Antibody design against a bacterial 3-hydroxyacyl-CoA dehydrogenase family protein

The target is a bacterial 3-hydroxyacyl-CoA dehydrogenase family protein, or possibly one domain of it: IPVRKEKAGYVLDSLLVPLLNAAADLAAGGYAEPEDVDKVWRIATGAPMGPFQIYDIIRLNTPYNILSHGDEHAQSLAAWLKENYIDKGRLGIASGEGFYSYKPSAD

The starting antibody Fv, with its heavy and light chains each numbered sequentially: VH: EVQLQQSGTVLARPGASVKMSCEASGYTFTGHSIHWLKKRPGQGLEWIGTIDPYDGDTSYNQRFKGKAKLTAVTSTSTAYMELSSLTNEDSAVYYCTRGTLIVDWFEFIDYWGQGTTLTVSS VL: DIQMTQTTSSLSASLGDRVTISCRASQDIEHQLTWYQQKPDGTVKLLIYYSVIRASGVPSRFSGSGSGTDYSLTISNLEQEDVANYFCQQDYDLPWTFGGGTKLEIK

Modelled complex:
Amino acid sequence: IPVRKEKAGYVLDSLLVPLLNAAADLAAGGYAEPEDVDKVWRIATGAPMGPFQIYDIIRLNTPYNILSHGDEHAQSLAAWLKENYIDKGRLGIASGEGFYSYKPSAD
Amino acid sequence: EVQLQQSGTVLARPGASVKMSCEASGYTFTGHSIHWLKKRPGQGLEWIGTIDPYDGDTSYNQRFKGKAKLTAVTSTSTAYMELSSLTNEDSAVYYCTRGTLIVDWFEFIDYWGQGTTLTVSS
Amino acid sequence: DIQMTQTTSSLSASLGDRVTISCRASQDIEHQLTWYQQKPDGTVKLLIYYSVIRASGVPSRFSGSGSGTDYSLTISNLEQEDVANYFCQQDYDLPWTFGGGTKLEIK
């Protein structure tokens, strides 16, 4: 079977989507900030990156598109991503900013 | 603390074979790939290939197929590279490195061994 | 194979300076660019991966930038410990390929 053209979409469909959705639920529900979720994940698992760092690599548009075609809860998460990040141009590393900033420090 | 400890300096004659080692510690050996690199004086680094210690799966730079053979022994957390039919072009410093996979299409090297120097002379 | 070029082979600067080291790929590598530091004793350390992400323990005066084919490593507020060879690597496509390095000296 041919691999989908969009690399990040394939990984999200197969391996990471549940993790990223759970992380977004915590942040959208106000239970934790993205930076704190990522910190806890790295400390607890030893992983090099947390879920929101991964969002920034794969671009927020990818999980948004998947979620916007899901059930009512998925669509509420899509709206949260859109309103708080995507509509503000915070799409991830490629846009210079996502859940984190990737712009060089000004001197 | 992640460490990759490589075997010592090797002196070899043309036509021989050498097997060098890379002993990993401080992490779960089967959870990360091992990549091997070649550095000749005055030249840039070359990627030789990679091994997944979990199942022994390998991938080689076409330039090193038939020259290099990568293996791993999980019980001792050690990766090996064998170089065959040595020539003076094989004289170099060889590094083992640890790869970390983030998603299917993105992997990067995060830790380096100290290098093994191979000198091939007649 | 993707060719990686660092046109500056050596660079001399003063303590406290800001320096920028360039790396160019022969094709678009979509931010999959890694920077390494090799100290005079031969040890090699990861500095930056995915063009902009600092590795754990790397001081904030190191930053990466760029996109497409052109990438840079910037070192602010130079310190004596920054004397090293800096080289880039693309991890976009196999075989992975490396820049020739830029040696930084403090005068």

All structures and effects on binding described here were computed, not measured in an experiment.

The first mutant combined T to D at heavy position 50, in CDR-H2, with H to Y at light position 31, in CDR-L1, and its predicted affinity increased. Heavy T50 had made no consistent contact, whereas the aspartate formed a salt bridge with target K5. Light position 31 lay against target A94 with either ring. The antibody also shifted on the target, bringing heavy L101, I102 and F108 against target L12, I54 and P48, respectively. The charge pair and the extra hydrophobic packing could both have helped, but this mutant alone could not apportion the gain between the changes. It became the parent sequence, the best design so far and the basis for further changes.

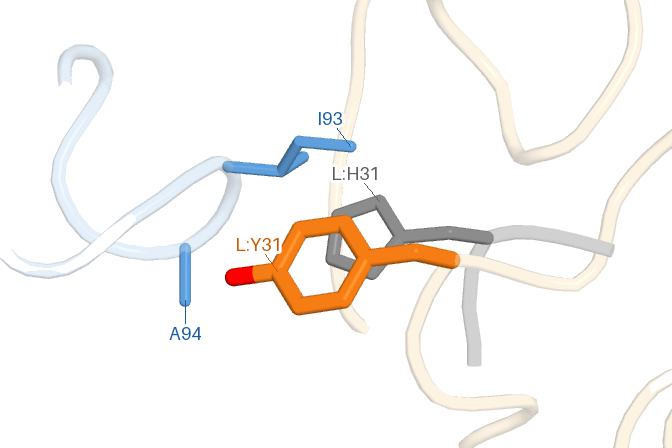
H to Y at light position 31 beside target I93 and A94, with the old side chain in gray, the new one in orange and target residues in blue. Each close-up shows one of several predicted models, with close polar atoms joined by dashes; the description keeps to bonds found in a majority of the models.

Changing Y to F at light position 31 was predicted to be deleterious. Phenylalanine is tyrosine without the hydroxyl, and it met target A94 just as tyrosine had, so the contacts did not explain the loss. A polar group may suit this spot, although no hydrogen bond from the hydroxyl was evident. The tyrosine was retained.

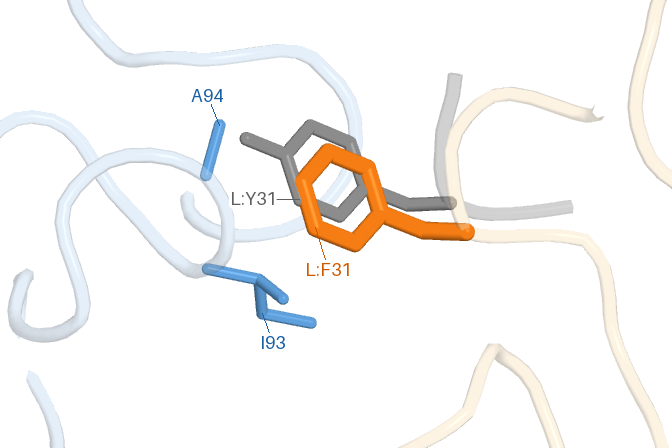
Y to F at light position 31, with target I93 and A94.

Next came D to S at heavy position 104, in CDR-H3, which was computed to be favorable. The aspartate had rested against target G9, with its negative charge close to that of target D13. Serine preserved the G9 contact and hydrogen-bonded to D13, with a backbone hydrogen bond adding to the link. Nearby, heavy L101 gained contact with target A8. The likely explanation is that a small, neutral hydrogen-bond donor turned a repulsive neighbor into a partner. S104 joined the parent sequence.

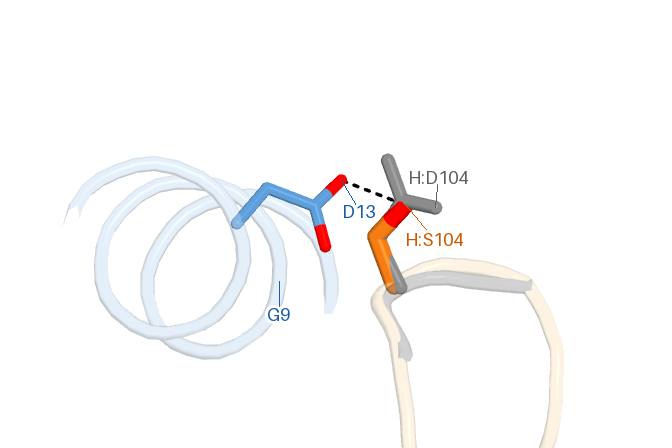
D to S at heavy position 104, with target G9 and D13.

A mutant with Y to G at light position 50 and I to T at light position 53, both in CDR-L2, was expected to be a much weaker binder. In the parent sequence, both side chains covered target I57 and I93. With glycine removing the ring and threonine offering a smaller, more polar surface, the antibody could no longer be placed reliably on the target. Loss of hydrophobic packing was a plausible cause, though the share of each change was unknown. Neither was kept.

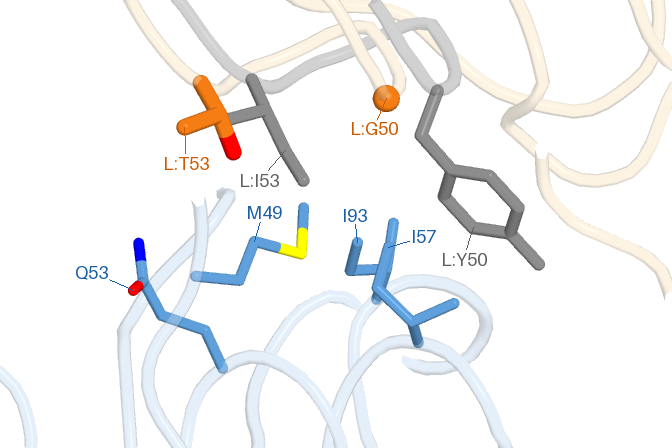
Y to G at light position 50 and I to T at light position 53, with target M49, Q53, I57 and I93.

With D to G at heavy position 50, predicted affinity decreased. The aspartate in the parent sequence formed salt bridges with target R4 and K5, while glycine made no lasting contact, and heavy L101 also lost touch with target A8. Because this change was made alone, it supported the idea that an acidic side chain here contributes by pairing with the target's basic loop. D50 stayed.

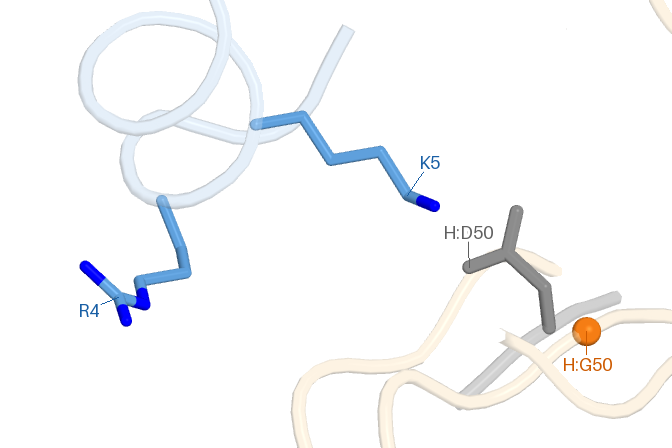
D to G at heavy position 50, with target R4 and K5.

Replacing F with G at heavy position 106, in CDR-H3, was predicted to destabilize the complex severely. The phenylalanine ring had lain against target I57, and without it no dependable binding arrangement emerged. Glycine both removes a hydrophobic surface and makes a loop more flexible, so lost packing and a looser CDR-H3 may each have contributed. The parent sequence kept F106.

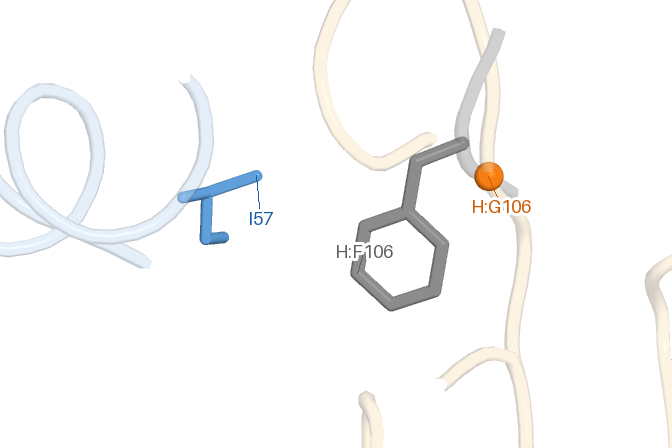
F to G at heavy position 106, with target I57.

The pairing of L to P at heavy position 101, in CDR-H3, with L to I at light position 94, in CDR-L3, was computed to be strongly unfavorable. Heavy L101 had spanned target A8 and L12, but proline only grazed L12. Light position 94 made no persistent target contact with either side chain. This cast suspicion on the proline, which has less reach and constrains the backbone, although an indirect effect of the isoleucine could not be excluded. Both changes were dropped.

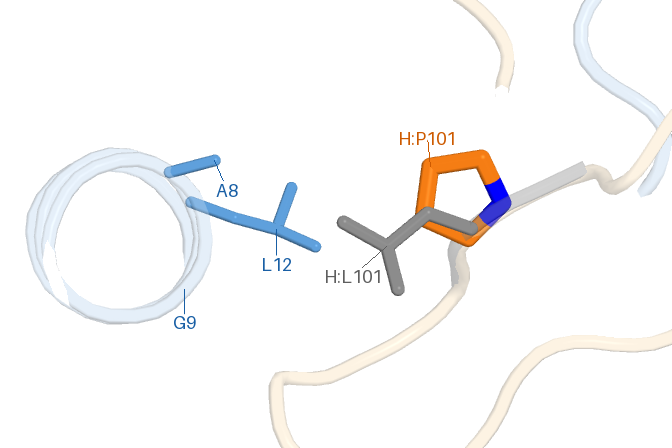
L to P at heavy position 101, with target A8, G9 and L12.

A change of S to L at heavy position 59, in CDR-H2, was predicted to be neutral. Serine had not engaged the target consistently, and the longer leucine reached target R4. Leucine can lie along the hydrocarbon part of an arginine but cannot pair with its charge, which may be why the added contact brought no clear benefit. The parent sequence was left as it was.

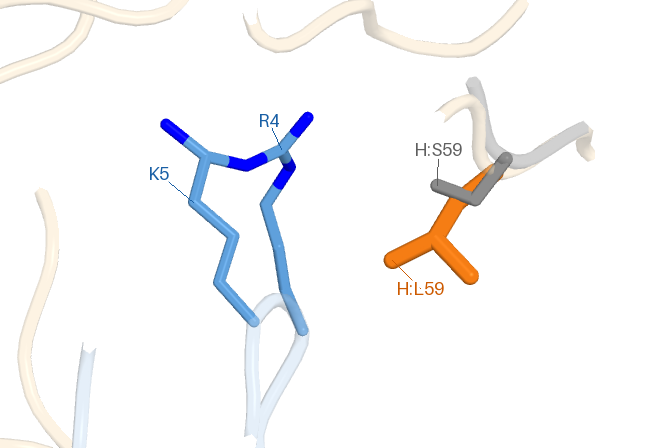
S to L at heavy position 59, with target R4 and K5.

Predicted affinity decreased with Y to E at light position 31. The tyrosine had sat against target A94, whereas glutamate hardly reached it and gained no salt bridge in exchange. A flexible, charged side chain was probably a poor substitute for a ring beside the alanine's methyl group. This change was not adopted.

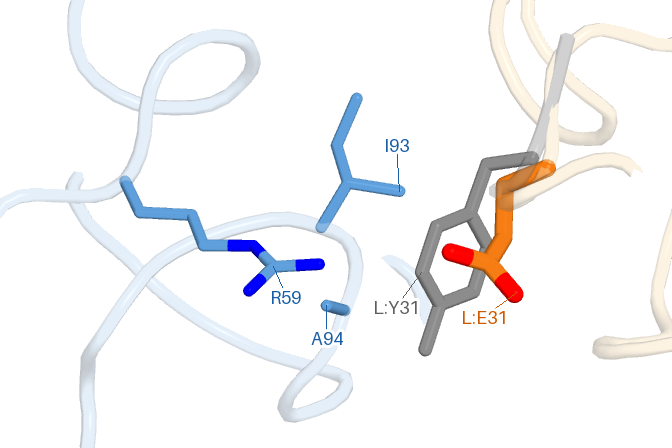
Y to E at light position 31, with target R59, I93 and A94.

Introducing V to W at heavy position 103, in CDR-H3, together with Y to W at light position 50 was predicted to be highly deleterious. Heavy V103 had contacted target L16, and light Y50 had covered target I57 and I93. The mutant yielded no trustworthy model of the complex. Tryptophan is hydrophobic but bulky, so crowding at either site or both could account for the result. Both changes were set aside.

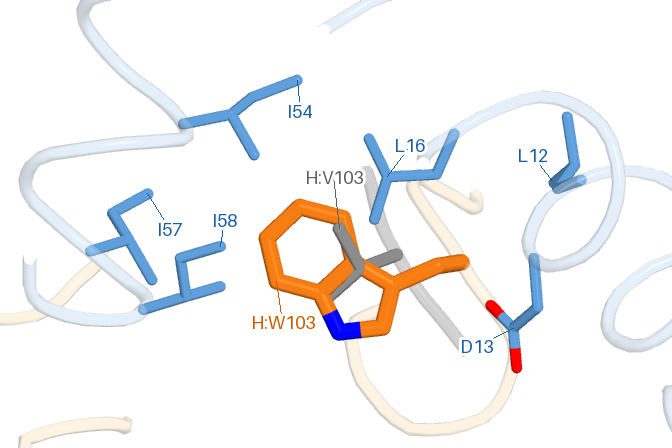
V to W at heavy position 103, with target L12, D13, L16, I54, I57 and I58.

The mutant carrying Y to K at light position 31 was expected to be a weaker binder. Lysine kept the contact with target A94 and also reached target I93. Elsewhere, light R18 gained packing and a salt bridge with target D107, while heavy T100 lost contact with target P48. The new interactions evidently did not make up for what was lost. Since glutamate had also fared worse, neither charge seemed to suit this position, and Y31 remained.

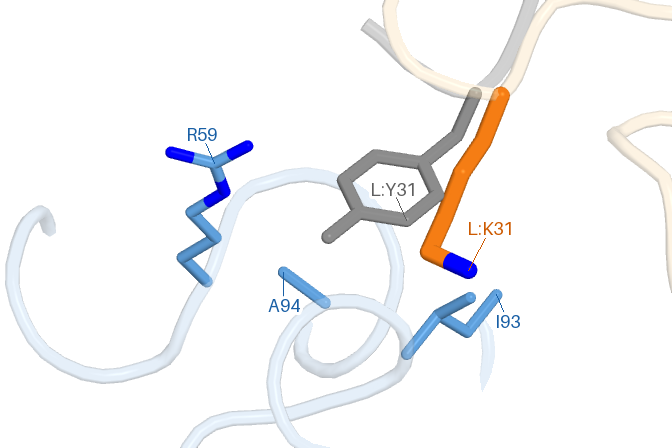
Y to K at light position 31, with target R59, I93 and A94.

Changing Y to V at light position 49, a framework site just before CDR-L2, was predicted to stabilize the complex. Valine touched target M49 as tyrosine had, and heavy F108 now reached M49 as well. The smaller side chain may have made room for the heavy and light chains to close around the methionine. The salt bridge between light R18 and target D107 also appeared, but it had accompanied the unfavorable lysine mutant too and was a less convincing explanation. V49 entered the parent sequence.

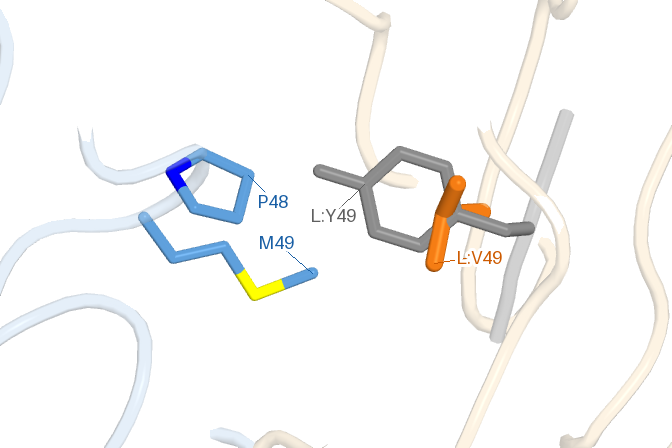
Y to V at light position 49, with target P48 and M49.

For S to F at heavy position 59 combined with Y to K at light position 50, predicted affinity decreased sharply. The phenylalanine leaned on target R4, which serine had only brushed, and the lysine still contacted target I57 and I93. Heavy F106 gained contact with target M49, and light Y31 hydrogen-bonded to the backbone of target I57. However, heavy T100 lost target P48, and heavy I102 and F108 both lost M49. Placing a charge against isoleucines may have been costly and disturbed the neighboring packing, but the phenylalanine could also have been responsible. Neither change was carried forward.

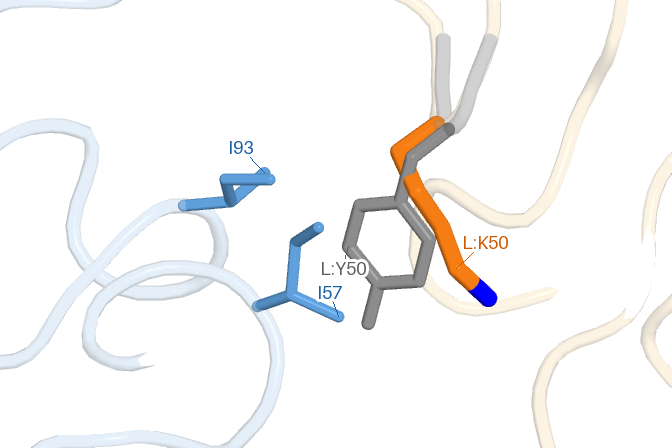
Y to K at light position 50, with target I57 and I93.

Making S to P at heavy position 33, in CDR-H1, along with L to V at heavy position 101 was computed to be unfavorable. The serine's marginal contact with target K5 disappeared, and the shorter valine held target L12 but no longer reached A8. As with proline at heavy position 101, losing A8 went with a worse prediction, suggesting that leucine's length matters, though each mutant carried another change. The parent sequence was unaltered.

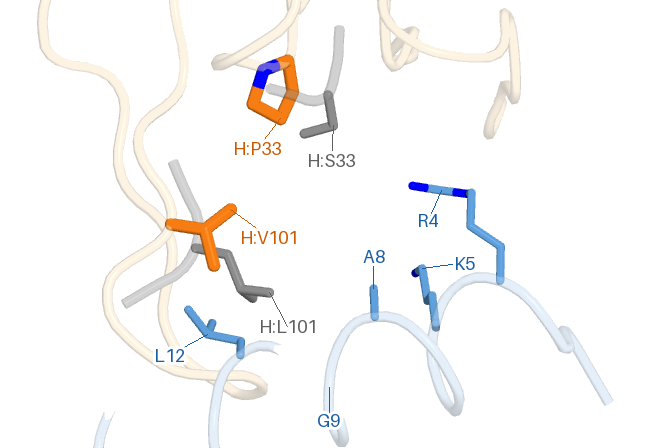
S to P at heavy position 33 and L to V at heavy position 101, with target R4, K5, A8, G9 and L12.

Reverting Y to H at light position 31 was predicted to be neutral, and the tyrosine stayed. Both rings lay against target I93 and A94. Each is aromatic and carries a polar group, a combination that phenylalanine, glutamate and lysine lack and that may be what this site prefers. The result also suggested that the first mutant owed more to heavy D50 than to light Y31, although the parent sequence had changed in between.

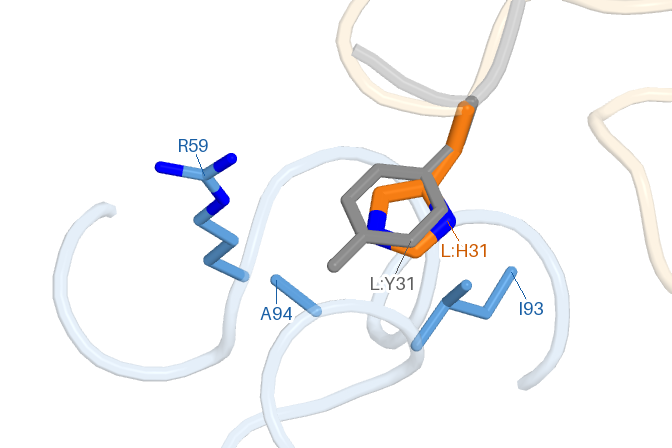
Y to H at light position 31, with target R59, I93 and A94.

The best design overall carried T to D at heavy position 50, D to S at heavy position 104, H to Y at light position 31 and Y to V at light position 49. It was expected to be a much stronger binder than the starting antibody, though its interface was modelled with only moderate confidence.

The final sequence: VH: EVQLQQSGTVLARPGASVKMSCEASGYTFTGHSIHWLKKRPGQGLEWIGDIDPYDGDTSYNQRFKGKAKLTAVTSTSTAYMELSSLTNEDSAVYYCTRGTLIVSWFEFIDYWGQGTTLTVSS VL: DIQMTQTTSSLSASLGDRVTISCRASQDIEYQLTWYQQKPDGTVKLLIVYSVIRASGVPSRFSGSGSGTDYSLTISNLEQEDVANYFCQQDYDLPWTFGGGTKLEIK

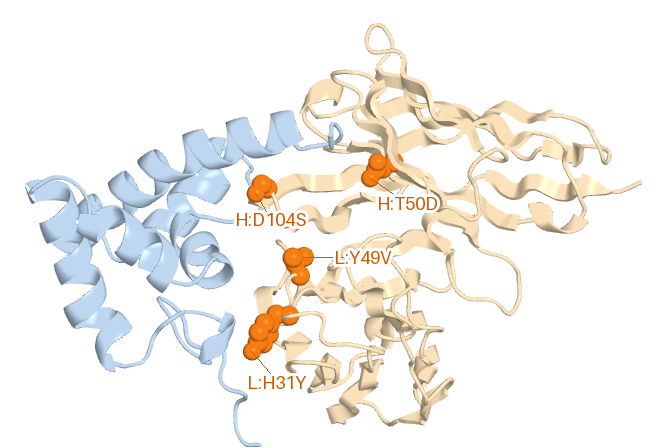
The whole final complex, with the target in pale blue, the antibody in pale orange and the side chains that differ from the start as orange spheres.

For this target, the predictions favor a hydrophobic core built from CDR-H3 and CDR-L2. Heavy W105 and F106 and light Y50, V52 and I53 together covered the patch formed by target I57, I58 and I93, while heavy L101 and V103 met target A8, L12 and L16. Around target M49, a compact valine at light position 49 was preferred to tyrosine, alongside heavy I102 and F108. The polar sites favored an acid at heavy position 50 facing target K5, a small neutral donor at heavy position 104 facing target D13, and tyrosine or histidine at light position 31. Heavy E107 and light E30 and R18 made further salt bridges, but these residues were never varied.

The predictions argue against glycine at heavy positions 50 and 106, an acid beside target D13, and phenylalanine, glutamate or lysine at light position 31. With less certainty, because the changes came in pairs, they also discourage shortening heavy L101, enlarging heavy V103, or replacing light Y50 or I53.